Binder design against the arabinose operon regulatory protein

The target is the arabinose operon regulatory protein from Eubacteriales.

Target sequence: MGTSNEYEQIFKRIISELQRCQDNYEEMLVLLLRHLLISFHRELTREHILKNEYLDHEMDNAVTFFRENYNQNINIDDYAASRGMSVSWFIRNFKKYTGSTPMQFIVGIRINNAQMLLETTTYSINEISKIVGYDNQLYFSRLFHKWKGYSPREYRKLRNKF

Starting minibinder: HKEKKIRQYELVQKLLFRQFQLDLNKLDKKEEKALKKYKELVDADDDDNDDDIESATFDIMDVYDEYAELYAVYALAFSFLAFKFYKYINN

A model of the two together, with the target as the first chain:
């Protein structure tokens, strides 16, 4: 379970603080206790750390794939299967890695690109929705409003004030 | 100076327990926030919330994993210090 020497050194430092009682020794004791807690936490998760290189690689591959293909029809189940991962395992670990589920991540990319197009072009709302991967303008407008707080039309009007 | 060593152990126990209470309080707040988010999404009864509900479900699972880790880490810390202080006091 971790190195015996590390824990012995932490305990020796705790005893030294208790014996010397220098200024702020109770705060130093708390810092030493926090060091002990972190060391136990690291040991408890050690097997997961050894596997994290694979996990990080797979999640980076997924991020790259979604960024390069966000405007295409992406099936999350098919992606996970193609990488030899269960869907549930993939979605949960992708969320831990990125902060979002795969679908939320893709939608975020689409909406951010749509925002840029609204700001920098004169494309219609319908044209923008198709460019970023939505066949249905109404659905796109609803998602954009959910993510940005304004409909695409409203957002475009606001850009004249930036 | 056995009595002094016992008081030193009692101080360390008190400080560690205070850290446990602080960590537990932070996690209790995280749990409350995660459960509230889930409930709001479900109560909204909006078909567009399915991905958000899934995300909130994983957040709740993560909170309970954090509880298990918290309890395990503190059990190790309390046990380690009890063992080391027993030897220290009786030396």
């Amino acid at each position: 379970m971790g190195t015996s020497n590390e824990y012995e050194q932490i305990f020796k430092r705790i005893i030294s603080e208790l014996q010397r009682c220098q200024d702020n020794y109770e705060e130093m004791l708390v810092l030493l206790l926090r060091h002990l807690l972190i060391s136990f936490h690291r040991e408890l998760t050690r097997e997961h750390i050894l596997k994290n290189e694979y996990l990080d690689h797979e999640m980076d591959n997924a991020v790259t794939f979604f960024r390069e293909n966000y405007n295409q029809n992406i099936n999350i189940d098919d992606y996970a299967a193609s990488r030899g991962m269960s869907v549930s395992w993939f979605i949960r670990n992708f969320k831990k890695y990125t902060g979002s589920t795969p679908m939320q991540f893709i939608v975020g990319i689409r909406i951010n690109n749509a925002q840029m197009l609204l700001e920098t072009t004169t494309y219609s709302i319908n044209e923008i929705s198709k460019i970023v991967g939505y066949d249905n303008q109404l659905y796109f407008s609803r998602l954009f409003h959910k993510w940005k707080g304004y409909s695409p039309r409203e957002y475009r009007k606001l850009r004249n004030k930036f | 100076h056995k009595e002094k060593k016992i008081r030193q152990y009692e101080l360390v126990q008190k400080l560690l327990f205070r850290q446990f209470q602080l960590d537990l309080n932070k996690l209790d707040k995280k749990e409350e926030k995660a459960l509230k988010k889930y409930k709001e999404l479900v109560d909204a009864d909006d078909d567009d919330n399915d991905d958000d509900i899934e995300s909130a479900t994983f957040d709740i699972m993560d909170v309970y994993d954090e509880y298990a880790e918290l309890y395990a880490v503190y059990a190790l810390a309390f046990s380690f210090l009890a063992f080391k202080f027993y030897k220290y006091i009786n030396n």

All structures here are predicted, and every binding outcome is computed from them rather than measured.

The first variant changes binder Phe17 to Gln, Gln19 to Glu and Glu69 to Leu. Phe17 has no lasting contact, while Gln19 hydrogen-bonds to target Arg34 and Glu69 to target His41. Assuming the binder acquires these mutations, the complex is predicted to be about as stable as before. Glu19 forms a salt bridge with Arg34, and Leu69 lies against target His41, Leu44 and Thr45. These look like even trades, and the starting design remains the running best.

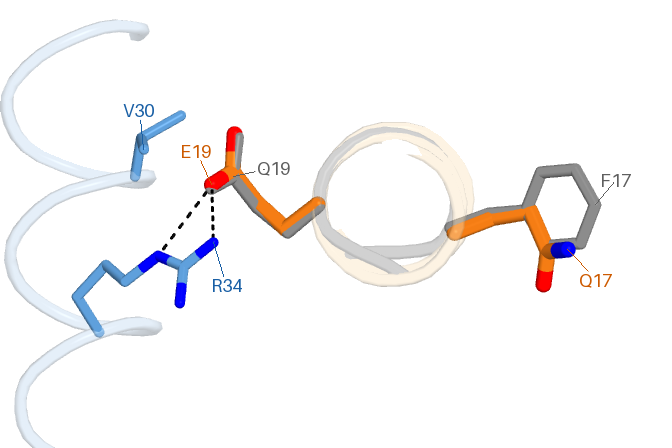
Gln19 to Glu and Phe17 to Gln with target Val30 and Arg34, old side chains in gray, new ones in orange and target residues in blue. Only one of the repeated predictions is pictured each time, with dashes for its possible hydrogen bonds; the description keeps to bonds found in a majority of the models.

Binder Asp23 to Gln and Asp65 to Glu alter acids paired with target Arg34 and Arg92, respectively. Predicted binding under these mutations is preserved, and neither is kept. Binder Gln23 and Gln19 both come away from Arg34, while the longer Glu65 reaches target Lys96 as well as Arg92. The gain at one basic patch may offset the loss at the other.

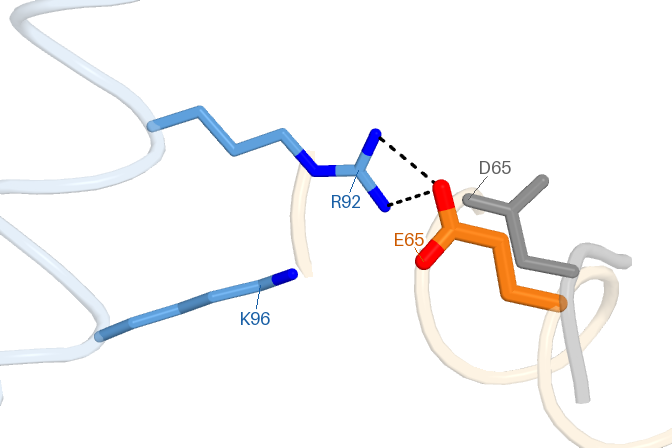
Asp65 to Glu with target Arg92 and Lys96.

Binder Phe80 to Ile comes with Lys84 to Trp. Phe80 sits among target Tyr7, Phe11, Leu36 and Phe40, and Lys84 pairs with target Glu8 and touches Phe11. Incorporating both is expected to leave affinity much the same, so the running best stands. Ile80 reaches only Phe40, but Trp84 covers Tyr7, Phe11 and Leu36. Its large ring, a helical turn away, plausibly makes up for the missing phenylalanine.

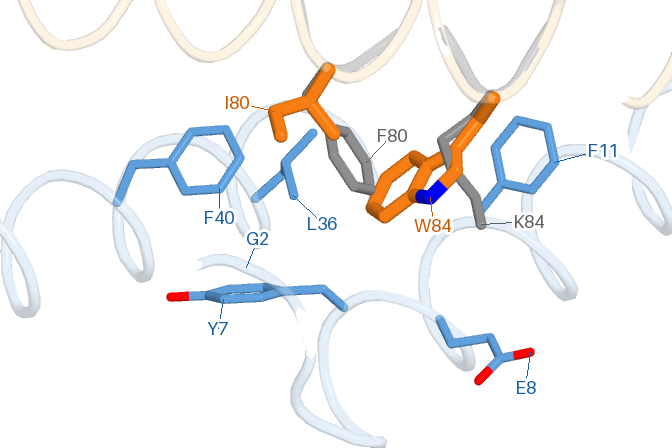
Lys84 to Trp and Phe80 to Ile with target Tyr7, Glu8, Phe11, Leu36 and Phe40.

The next variant takes binder Gln8 to Met, Phe58 to Leu and Tyr74 to Arg. Gln8 hydrogen-bonds to the backbone of target Leu18, Phe58 rests on target Ile91 and Arg92, and Tyr74 on target Leu37. After these mutations, the binder is predicted to bind about as before, and they are dropped. Met8 touches target Leu18 and Gln19, Leu58 meets target Arg92 and Lys95, and Arg74 finds no regular partner. New packing of binder Glu69 and Ala72 against target Leu44 may help balance the losses.

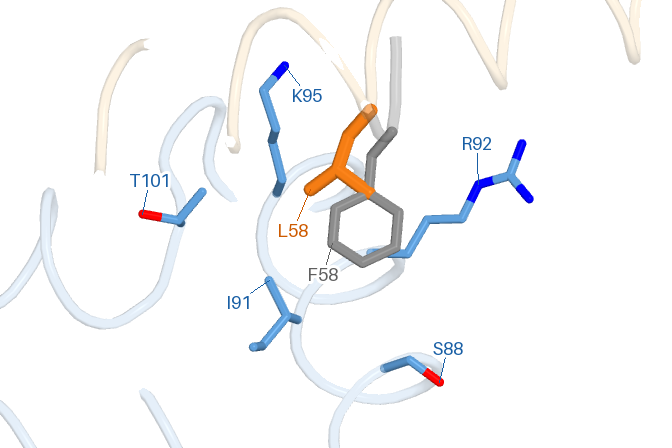
Phe58 to Leu with target Ile91, Arg92 and Lys95.

Binder Gln8 to Lys and Ala77 to Ser change residues that touch target Leu18 and Phe40, respectively. With both in place, the target is engaged in the model about as well as by the running best, which stays. Lys8 keeps the Leu18 contact without the hydrogen bond, and Ser77 still meets Phe40. That bond seems dispensable, and serine is probably small enough to stand in for alanine.

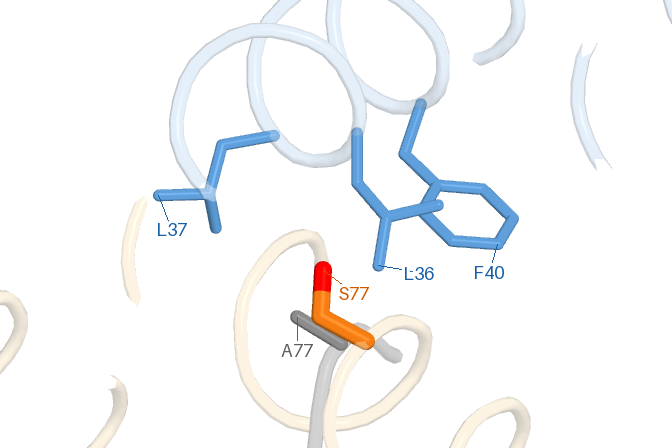
Ala77 to Ser with target Leu36, Leu37 and Phe40.

Along the binder's second helix, Ala77 to Leu joins Leu81 to Tyr and Tyr88 to Phe. Ala77 faces target Phe40, Leu81 target Phe11 and Leu36, and Tyr88 target Ile15. Assuming the binder takes on this set, the modelled complex is less stable, and the set is discarded. Leu77 spreads over target Leu36, Leu37 and Phe40, Tyr81 has no persistent contact, and Phe88 stays on Ile15. Binder Leu16, Leu76 and Phe80 each lose some packing, which suggests that added bulk at 77 or 81 disturbs a snug hydrophobic fit.

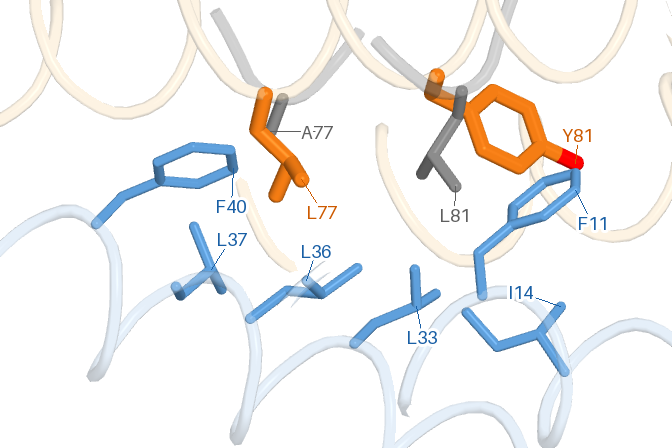
Ala77 to Leu and Leu81 to Tyr with target Phe11, Leu36, Leu37 and Phe40.

Another variant combines binder Asp51 to Glu, Glu69 to Leu and Ala72 to Pro. Asp51 touches target Met103, Glu69 hydrogen-bonds to target His41, and Ala72 only grazes target Leu44. Computed binding under these mutations is improved, and all three enter the running best. Glu51 stays on Met103, Leu69 meets His41 and target Thr45, and Pro72 settles against Leu44. Better nonpolar cover here is a possible cause, but no mutation is isolated, and Leu69 brings no gain in the first variant.

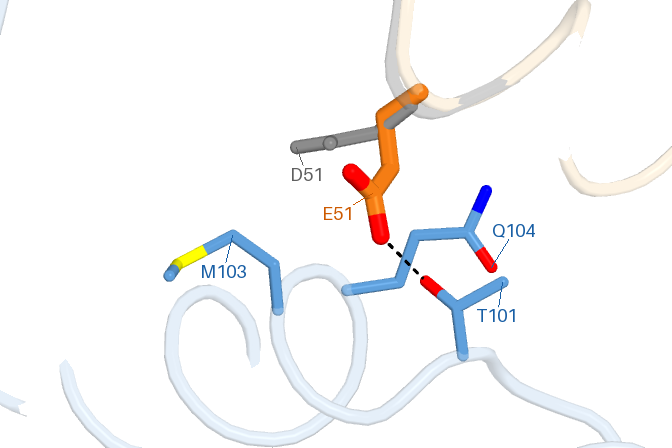
Asp51 to Glu with target Thr101, Met103 and Gln104.

On this background come binder Asp48 to Ser, Val73 to Met and Phe80 to Pro. Asp48, in a loop, pairs with target Arg142, Val73 contacts target Leu37, Phe40 and His41, and Phe80 fills its largely aromatic site. Incorporating them is predicted to reduce affinity, and none is retained. Ser48 touches target Leu143 and makes a backbone hydrogen bond to target Lys146, Met73 loses Phe40, and Pro80 holds only target Tyr7. The vacated site is a likely cost, and proline may also strain the helix.

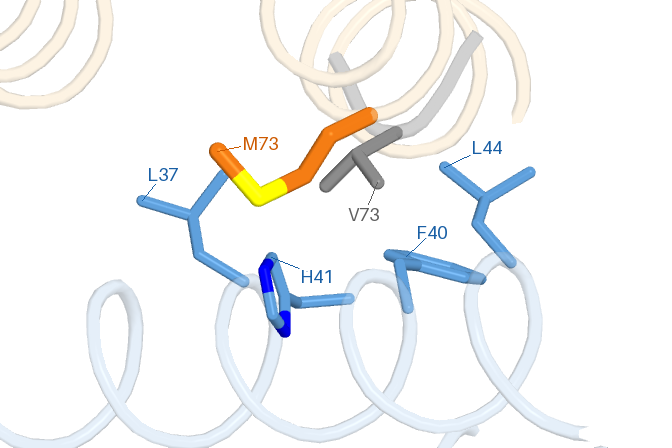
Val73 to Met with target Leu37, Phe40, His41 and Leu44.

Binder Val12 to Phe is paired with Phe80 to Met. Val12, on the first helix, touches target Leu18 and Leu33, while Phe80 spans target Tyr7, Phe11, Leu36 and Phe40. After these mutations, the binder is expected to bind more loosely, so both are left behind. Phe12 lies on target Ile14, Leu29 and Leu33, and Met80 keeps the old partners except Phe11. Binder Leu16 also shifts from target Leu37 to Leu33. Crowding at 12, loss of the ring at 80, or both could be responsible.

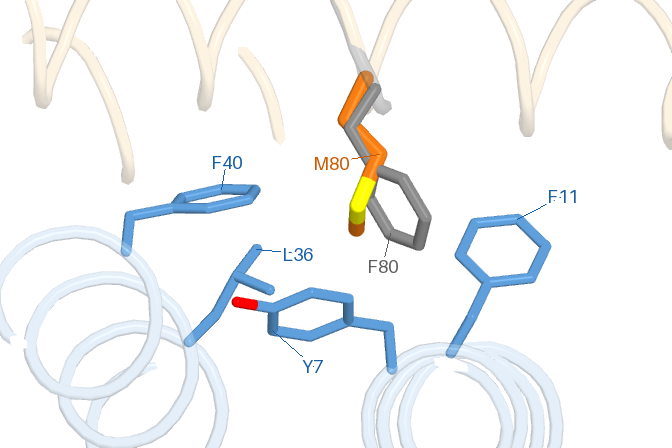
Phe80 to Met with target Tyr7, Phe11, Leu36 and Phe40.

Binder Glu54 to Tyr and Phe58 to Leu replace residues that share target Ile91, with Phe58 also on target Arg92. With these in place, predicted engagement is worse than by the running best, which is unchanged. Tyr54 still touches Ile91, but Leu58 meets only target Lys95. Since Leu58 is tolerated in an earlier variant, the cost may come from replacing an acid near a basic surface, or from the combination.

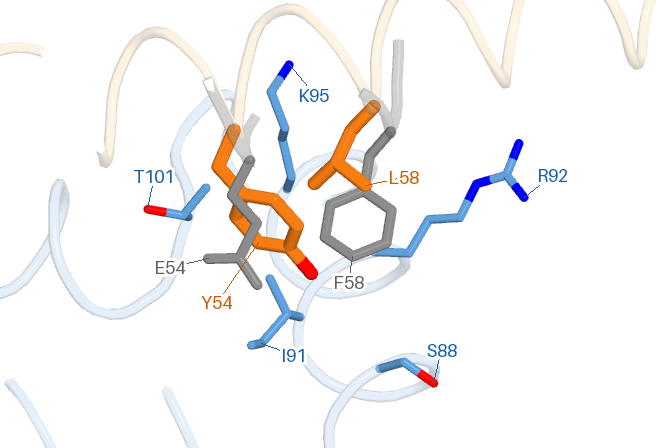
Phe58 to Leu and Glu54 to Tyr with target Ser88, Ile91, Arg92 and Lys95.

The following variant carries binder Phe58 to Met, Leu76 to Val and Leu81 to Phe. On the target, Phe58 contacts Ile91 and Arg92, Leu76 contacts Phe40 and Leu44, and Leu81 contacts Phe11 and Leu36. Assuming the binder acquires them, the complex is computed to be about as stable as before, and they are not adopted. Met58 keeps the same partners, Val76 loses Leu44, and Phe81 adds target Ile14 and Leu33. Packing lost by binder Val12, Pro72 and Val73 may cancel that gain. Phenylalanine's fit hints that size alone does not explain Tyr81's lack of contact.

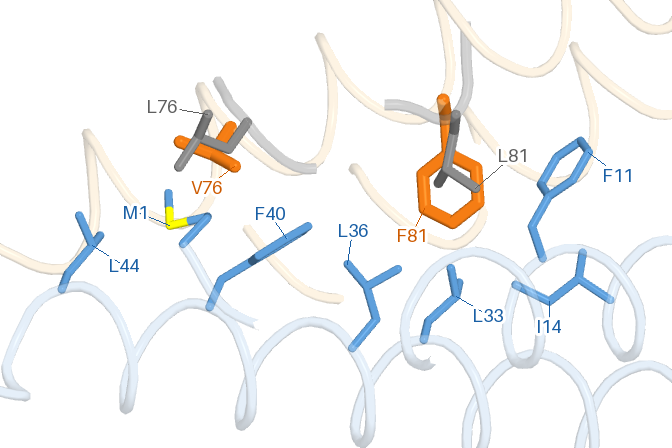
Leu81 to Phe and Leu76 to Val with target Phe11, Ile14, Leu33, Leu36, Phe40 and Leu44.

Binder Met61 to Glu comes with Ala82 to Gly. Met61 makes a backbone hydrogen bond to target Arg92, and Ala82 has no consistent contact. Predicted binding under this pair is improved, and both join the running best. Glu61 forms a salt bridge with Arg92, while Gly82 stays off the target. The new charge pair is the likelier cause, even though binder Asp48 and Asp52 lose their bridges to target Arg142 and Lys146.

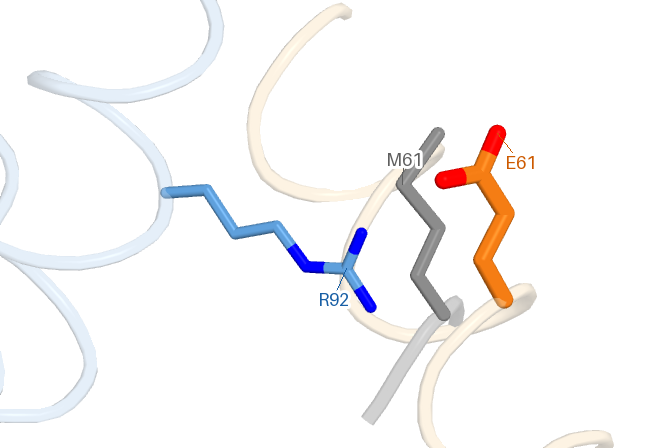
Met61 to Glu with target Arg92.

Next are binder Leu11 to Arg, Leu69 to Gln and Ala77 to Pro. Leu11 brushes the target around Glu26, Leu69 rests on target Thr45, and Ala77 on target Phe40. Incorporating them is predicted to reduce affinity sharply, and they are rejected. Arg11 pairs with Glu26, Gln69 only skims target His41, and Pro77 presses on target Leu36, Leu37 and Phe40. Binder Pro72 loses target Leu44, and binder Val73 loses Leu37 and Phe40. Proline lacks the backbone hydrogen that helical bonding needs, so another one near Pro72 may distort this stretch, though Gln69 could contribute.

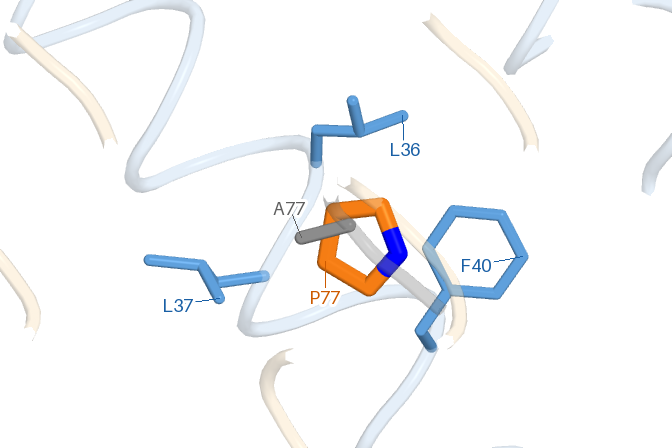
Ala77 to Pro with target Leu36, Leu37 and Phe40.

Binder Phe17 to Gln is then combined with Glu51 to Asp and Glu61 to Met. Phe17 lies off the interface, Glu51 hydrogen-bonds to target Thr101 and the backbone of target Met103, and Glu61 pairs with target Arg92. After these mutations, the binder is predicted to bind more loosely, and the running best holds. Gln17 remains unengaged, while Asp51 and Met61 merely lean on Met103 and Arg92. The bridges from binder Asp48 and Asp52 return, but apparently cannot replace the lost polar contacts.

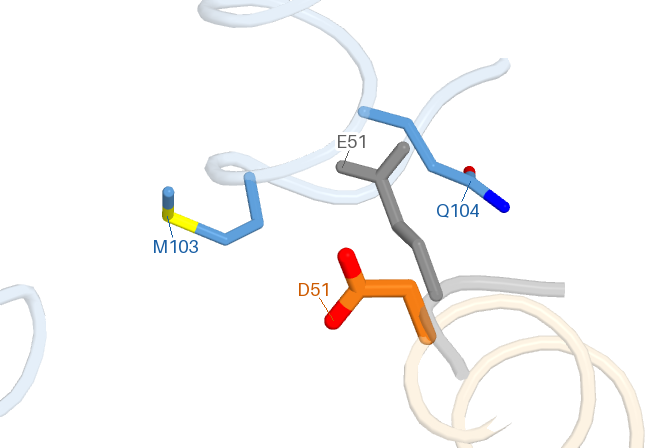
Glu51 to Asp with target Met103 and Gln104, the old binder overlaid on the new pose.

Binder Glu51 to Asp also appears with Asp62 to Ser. Glu51 bonds to target Thr101 and Met103, and Asp62 bridges to target Arg92 and Lys96. With both in place, the target is expected to be engaged about as well as by the running best, and neither is kept. Asp51 scarcely reaches target Gln104 and Ser62 has no stable partner, so the contacts do not explain the tolerance. The result does point to the loss of Glu61 as the likelier cost in the preceding variant.

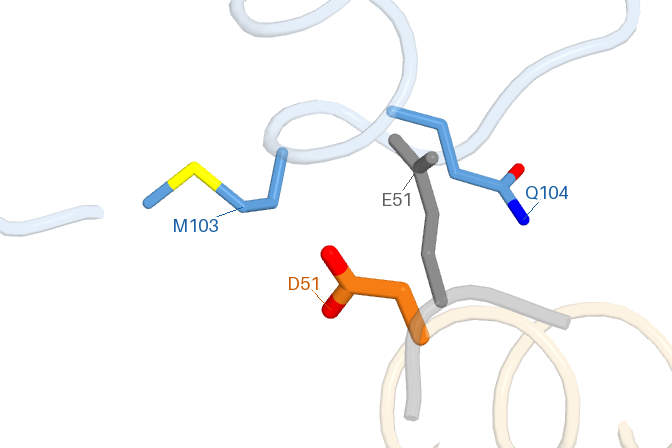
Glu51 to Asp with target Met103 and Gln104, the earlier binder superimposed on this variant's pose.

The best design overall comes from the Met61 to Glu and Ala82 to Gly variant, which also inherits Asp51 to Glu, Glu69 to Leu and Ala72 to Pro. It is predicted to bind better than the start, and its interface is modelled with confidence.

Final sequence: HKEKKIRQYELVQKLLFRQFQLDLNKLDKKEEKALKKYKELVDADDDDNDEDIESATFDIEDVYDEYALLYPVYALAFSFLGFKFYKYINN

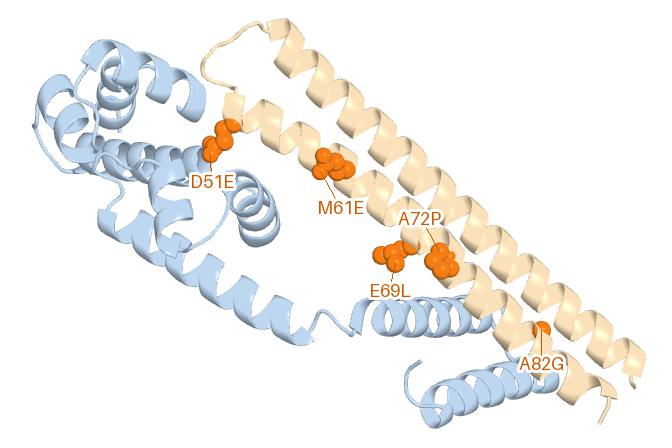
The whole final complex, with the target pale blue, the binder pale orange and side chains that differ from the start as orange spheres.

The predictions favor a binder that lays a close-fitting nonpolar face over target Phe11, Leu18, Leu33, Leu36, Leu37, Phe40 and Leu44. Binder Val12, Leu16, Val73, Leu76, Phe80, Leu81 and Phe85 supply it, with Leu69 and Pro72 extending it toward target Thr45. Position 77 appears to suit a small residue, alanine or serine, and 81 accepts leucine or phenylalanine. An aromatic ring against target Tyr7 and Phe11 seems valuable, whether from binder Phe80 or from Trp84 alongside Ile80.

They also favor acids facing target Arg92, Lys95 and Lys96, supplied by binder Asp59, Glu61, Asp62 and Asp65. Glu61 has the best support, while Asp62 looks replaceable, and nearby position 58 takes phenylalanine or methionine. The binder mutations to avoid, each seen only in combination, are leucine or proline at 77, proline or methionine at 80, tyrosine at 54 or 81, and phenylalanine at 12.